The target is a (2Fe-2S) ferredoxin domain-containing protein from Eubacteriales.

Target sequence: MEISVCVGSSCFLRGAPQVLEALQREIASHRLEQKVILKGSFCLNSCTRGVTVVLDQQVFTGVLPEAVPELFLSHVLAKLALQ

Starting antibody Fv and first reference, with heavy (HC) and light (LC) chains each numbered sequentially: VH: QVQLVQSGAEVKKPGSSVKVSCKASGGTSKIYLISWVRQAPGQGLEWMGGIVPYFDLANYAQKFQGRVTITADESTSTAYMELSSLRSEDTAVYYCARLGWTKDPDNPGIYILKEIWGQGTTVTVSS VL: QSALTQPASVSASPGQSITISCTGTSSDVRVGDDASWYQQHPGKAPKLLIFDVNKRVSGVSHRFSGSKSGNTASLTISGLQAEDEADYYCASQLSPNDYVFGTGTKVTVL

All structures and binding effects here are predicted by computation, not measured.

## HC A58F + G100E

Q: HC Ala58 only grazes target Phe42, and HC Gly100 target Phe12. Might HC A58F + G100E be expected to bind more poorly?

A: No; predicted binding is similar, so the reference stays. The larger side chains still only graze the same residues, apparently adding little. LC Pro96 loses contact with target Cys43.

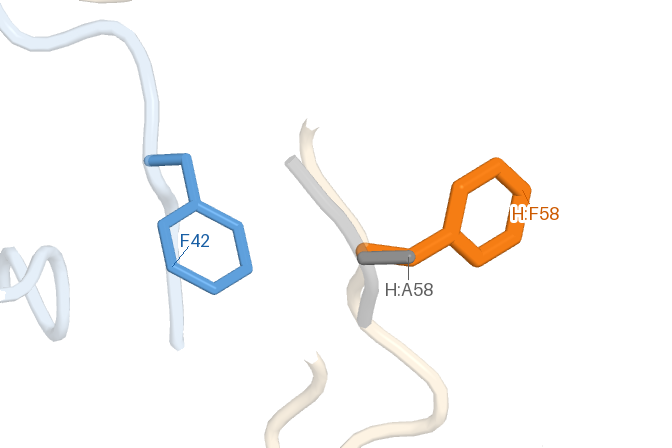
HC A58F beside target Phe42, with the old side chain gray, the new one orange and target residues blue. The close-ups each come from a single predicted structure, whose polar contacts are dashed; the text counts only contacts that most of the models share.

## HC F55E + L57S

Q: HC Phe55 rests against target Leu20, Lys39 and Gly40, and HC Leu57 against target Gly40, Ser41 and Phe42. What would you anticipate from HC F55E + L57S?

A: A large predicted decline, and the mutant is dropped. It cannot be placed reliably on the target, so its contacts are unknown. Polar side chains probably suit this partly hydrophobic surface poorly.

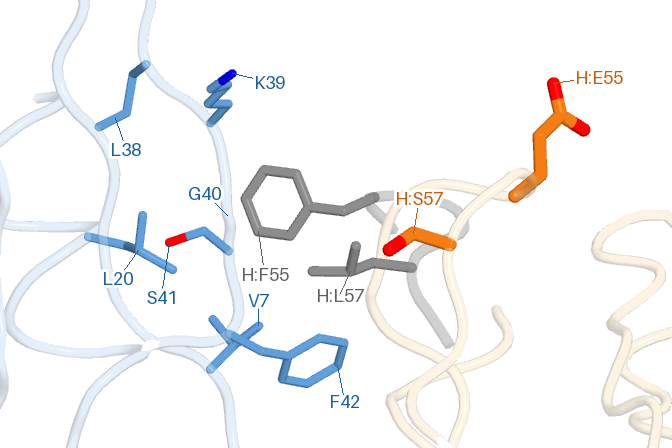
HC F55E + L57S laid onto the reference pose, near target Leu20 and Lys39 through Phe42.

## HC F55I + LC D34Q

Q: HC Phe55 covers target Leu20, Lys39 and Gly40, while LC Asp34 packs against and hydrogen-bonds to target Ser10. Would HC F55I + LC D34Q be expected to raise or lower binding?

A: Lower it, most likely, so the reference stands. HC Ile55 touches target Val7 and Gly40 but misses Leu20 and Lys39. LC Gln34 keeps the hydrogen bond without the packing. Isoleucine may lack the ring's reach, though either replacement could be responsible.

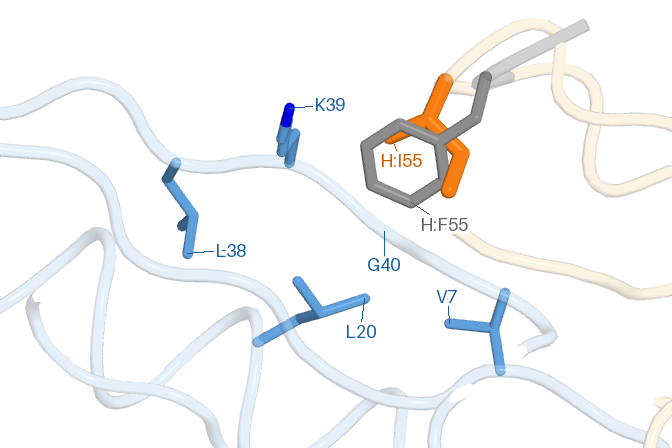
HC F55I among target Val7, Leu20, Lys39 and Gly40.

## HC F55N

Q: How does HC F55N alone, replacing the ring against target Leu20, Lys39 and Gly40, affect predicted recognition?

A: Predicted recognition suffers greatly, and the mutant is discarded. HC Asn55 merely brushes target Lys39 and Gly40, and LC Pro96 loses target Cys43. This single replacement suggests the position needs a large nonpolar face.

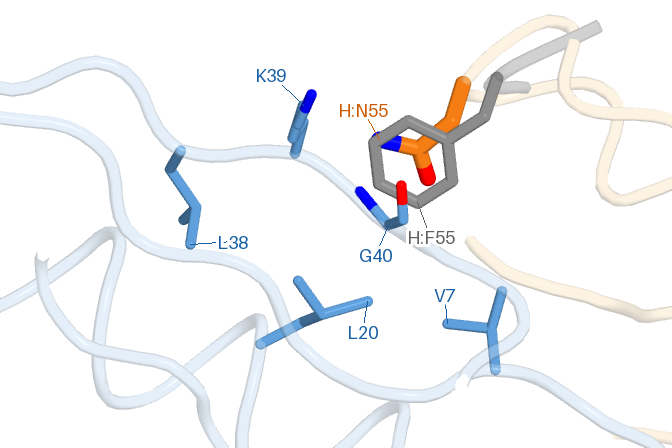
HC F55N near target Leu20, Lys39 and Gly40.

## HC Y111D + LC Q93E

Q: HC Tyr111 lies against target Gln18 and hydrogen-bonds to Glu21. LC Gln93 hydrogen-bonds to the backbone of target Ser9 and Ser10. Might HC Y111D + LC Q93E be expected to bind more poorly?

A: No; it is predicted to bind better and becomes the reference. LC Glu93 gives up target Ser9 but packs against Ser10 and hydrogen-bonds to both its backbone and side chain. HC Asp111 hardly reaches target Gln18, and LC Pro96 loses target Cys43. A carboxylate may suit the serine loop's hydrogen-bond donors, but neither replacement is tested alone.

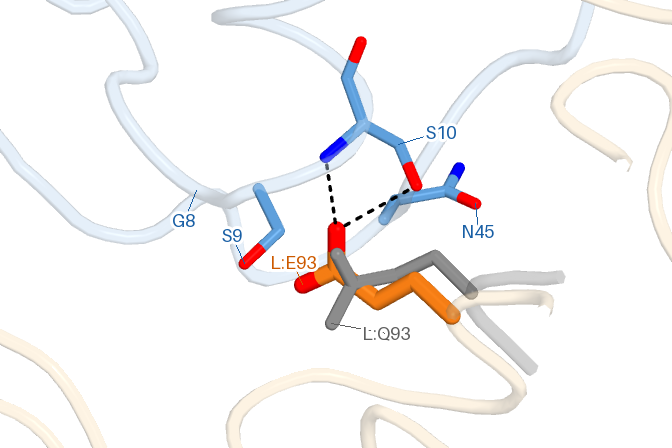
LC Q93E beside target Gly8, Ser9 and Ser10.

## HC L113P

Q: HC Leu113, in CDR-H3, sits against target Leu13. What would you anticipate from HC L113P?

A: A predicted improvement, making this the new reference. HC Pro113 still touches target Leu13, LC Asp52 gains packing against target Arg14, and LC Pro96 regains target Cys43. Proline might subtly adjust the loop, but its own contact does not explain the gain.

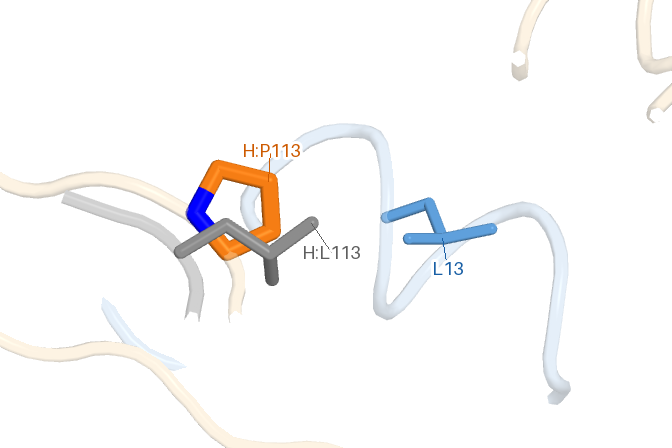
HC L113P beside target Leu13.

## LC R30E

Q: LC Arg30, in CDR-L1, makes no lasting target contact. Would LC R30E be expected to raise or lower binding?

A: Neither; predicted binding is about unchanged, and the reference stays. LC Glu30 also stays clear, probably too distant for the charge reversal to matter. Elsewhere, HC Val52 picks up target Phe12.

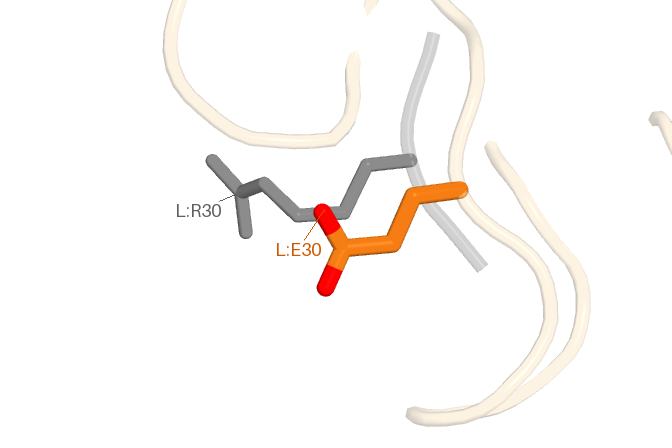
LC R30E, with no target residue close enough to draw.

## HC K103P

Q: HC Lys103, in CDR-H3, has no stable contact with the target. What does HC K103P do to predicted recognition?

A: Predicted recognition looks essentially the same, so the replacement is not kept. HC Pro103 makes no steady contact either, and the loop seems to tolerate its rigidity.

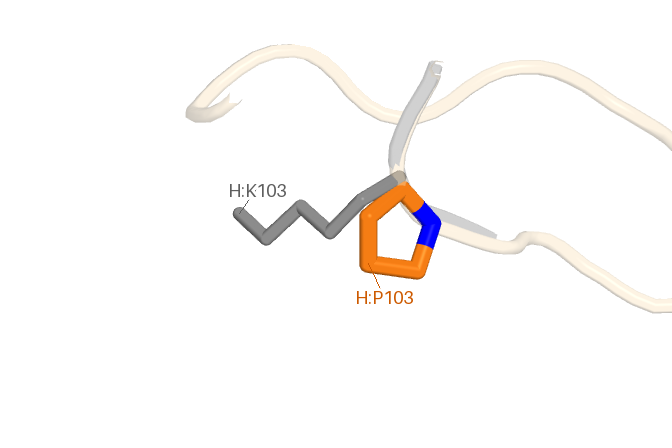
HC K103P, with no target residue near enough to show.

## LC N97R

Q: LC Asn97, in CDR-L3, does not consistently touch the target. Might LC N97R be expected to bind more poorly?

A: No; predicted binding is similar, and the reference remains. LC Arg97 just skims target Phe42, probably too lightly to matter.

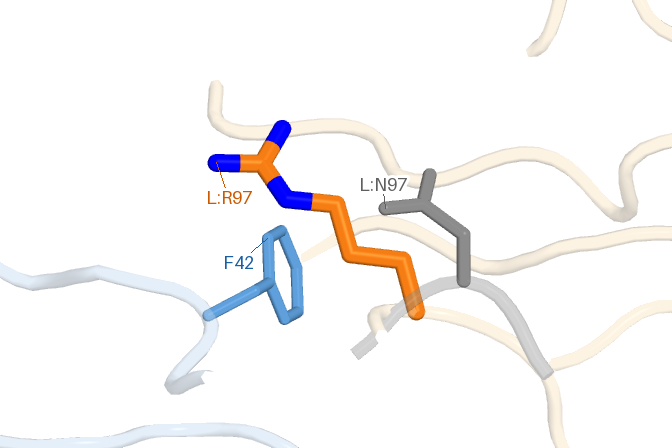
LC N97R near target Phe42.

## HC L99G + LC D52G

Q: HC Leu99 nestles against target Phe12 and Leu13, while LC Asp52 packs against target Arg14 and forms a salt bridge with it. What would you anticipate from HC L99G + LC D52G?

A: A steep predicted decline, so neither is kept. HC Gly99 scarcely touches target Phe12, and LC Gly52 has no steady contact. Losing hydrophobic packing and a charge pair together is the likely cause, though their shares are unknown.

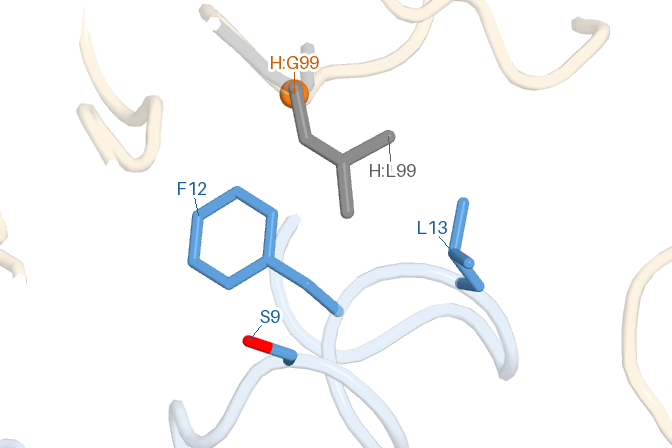
HC L99G beside target Ser9, Phe12 and Leu13.

## HC L33F + L99G

Q: HC Leu33 contacts target Ser9 and Phe12, and HC Leu99 target Phe12 and Leu13. Would HC L33F + L99G be expected to raise or lower binding?

A: Lower it, most likely, and the reference holds. HC Phe33 adds target Phe42 and HC Val52 gains Phe12, but HC Gly99 again loses its packing. LC Glu93 loses its bond to the target Ser10 side chain, LC Pro96 loses Cys43, and LC Tyr99 loses Ser9. The larger ring apparently cannot offset these losses and may contribute to them.

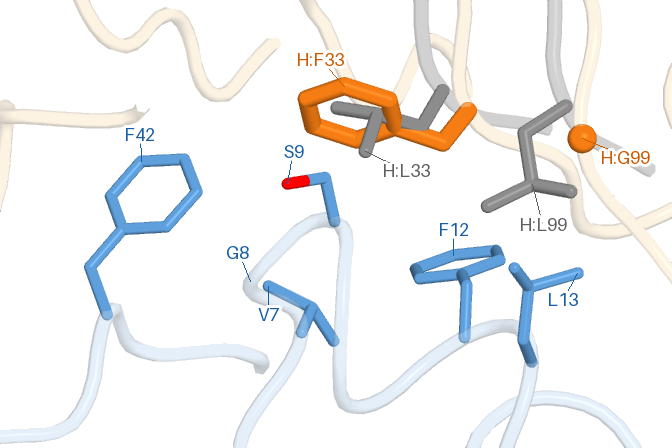
HC L33F + L99G around target Ser9, Phe12, Leu13 and Phe42.

## HC N59G + LC D34Y

Q: HC Asn59 leans on target Phe42, and LC Asp34 hydrogen-bonds to target Ser10. How does HC N59G + LC D34Y affect predicted recognition?

A: Predicted recognition suffers, and the mutant is set aside. HC Gly59 hardly touches target Phe42, although LC Asn97 now meets it. LC Tyr34 packs against target Ser10 and Arg14 and hydrogen-bonds to the Thr48 backbone, but loses the Ser10 bond. The new contacts seemingly fail to compensate, and either replacement may be responsible.

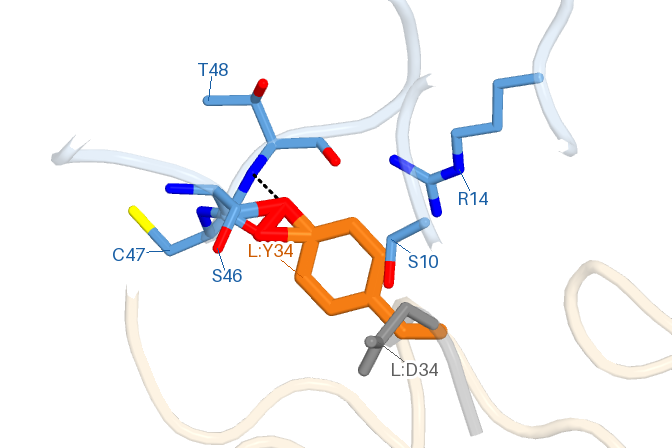
LC D34Y among target Ser10, Arg14 and Thr48.

## LC D33Y + Y99F

Q: LC Asp33 touches target Thr48, and LC Tyr99 target Ser9. Might LC D33Y + Y99F be expected to bind more poorly?

A: No; predicted binding is similar, so the reference stays. LC Tyr33 trades target Thr48 for a hydrogen bond from its own backbone to Arg14. LC Phe99 still meets target Ser9, suggesting the hydroxyl is dispensable. LC Glu93 exchanges its bond to the target Ser10 side chain for Gly8 packing and a Ser9 backbone bond.

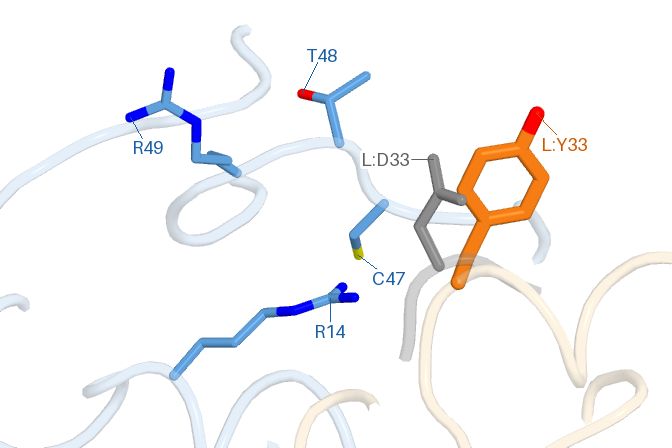
LC D33Y near target Arg14 and Thr48.

## HC P113L + LC V31A

Q: HC Pro113 touches target Leu13, while LC Val31 has no regular contact. What would you anticipate from HC P113L + LC V31A?

A: Essentially no predicted change, and the reference is retained. HC Leu113 meets target Leu13, LC Ala31 stays clear, and LC Asn97 gains target Phe42. Restoring leucine might have been expected to undo the earlier gain, so either LC V31A compensates or proline's advantage is uncertain.

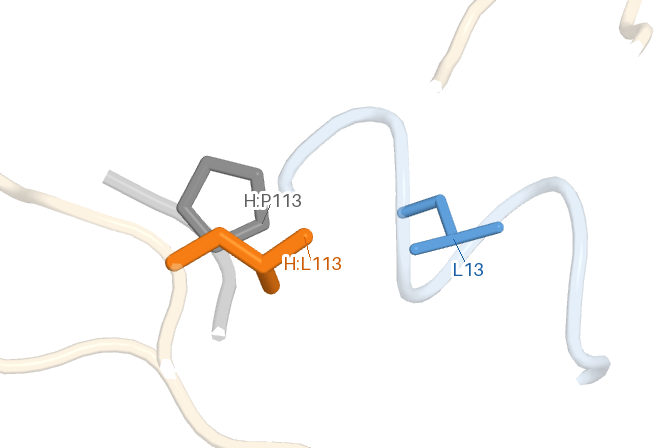
HC P113L beside target Leu13.

## HC G100A

Q: HC Gly100 makes no steady target contact in the current reference. Would HC G100A be expected to raise or lower binding?

A: Neither; predicted binding stays about level, and glycine remains. HC Ala100 only grazes target Phe12, as glutamate did, suggesting this side chain contributes little.

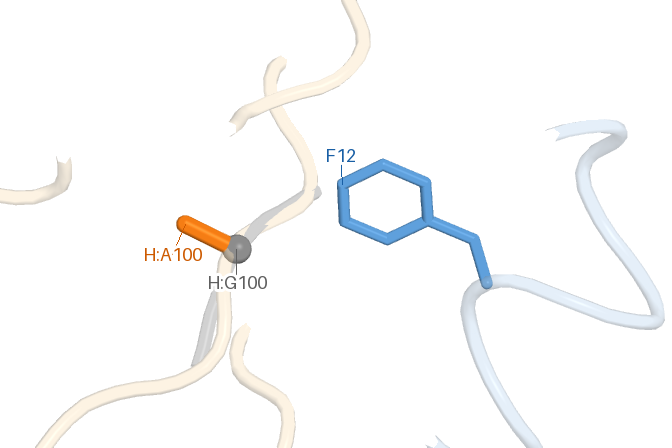
HC G100A near target Phe12.

## HC Y54R

Q: HC Tyr54, in CDR-H2, hydrogen-bonds to target Gln24. What does HC Y54R do to predicted recognition?

A: Predicted recognition suffers, so tyrosine stays. HC Arg54 finds no lasting partner. Arginine can donate hydrogen bonds, but its flexible chain probably does not reproduce the placement of tyrosine's hydroxyl.

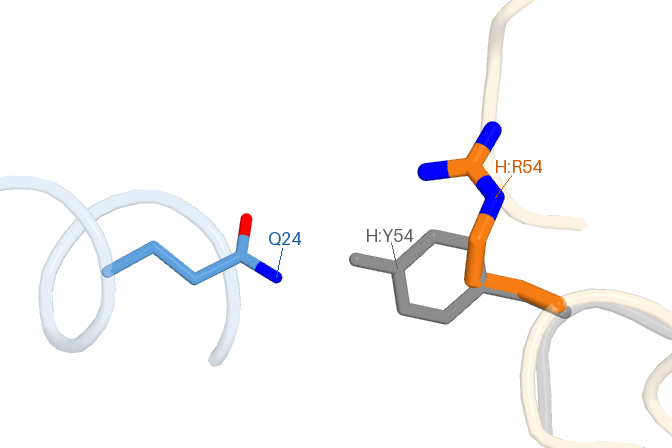
HC Y54R near target Gln24.

## The final design

The best design carries HC Y111D + L113P + LC Q93E. It is predicted to bind far better than the start, with moderate confidence in the modelled interface.

Final sequence: VH: QVQLVQSGAEVKKPGSSVKVSCKASGGTSKIYLISWVRQAPGQGLEWMGGIVPYFDLANYAQKFQGRVTITADESTSTAYMELSSLRSEDTAVYYCARLGWTKDPDNPGIDIPKEIWGQGTTVTVSS VL: QSALTQPASVSASPGQSITISCTGTSSDVRVGDDASWYQQHPGKAPKLLIFDVNKRVSGVSHRFSGSKSGNTASLTISGLQAEDEADYYCASELSPNDYVFGTGTKVTVL

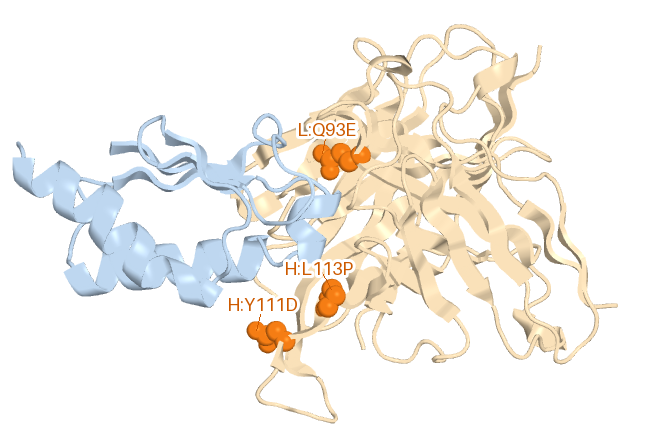
The whole final complex, with the target pale blue, the binder pale orange and side chains differing from the start as orange spheres.

## What this target wants

The predictions favor nonpolar cover over the target's hydrophobic patches. That means an aromatic ring at HC 55 against target Leu20, Lys39 and Gly40, with leucine at HC 57 and Asn59 beside it on target Phe42. It also means leucine at HC 99 against target Phe12 and Leu13, with HC Leu33 alongside and proline, or possibly leucine, at HC 113. HC Ile31 and Trp101 also contact target Phe12 and Pro17, but are untested.

For polar contacts, the predictions favor acidic side chains at LC 34 and 93 for target Ser10 and at LC 52 for target Arg14, although these are only varied in pairs. Tyrosine at HC 54 suits target Gln24.

They argue against small or polar residues at HC 55, arginine at HC 54, and stripping contact residues down to glycine. Replacements at positions with little target contact, such as HC 58, 100 and 103 or LC 30 and 97, offer no predicted gain.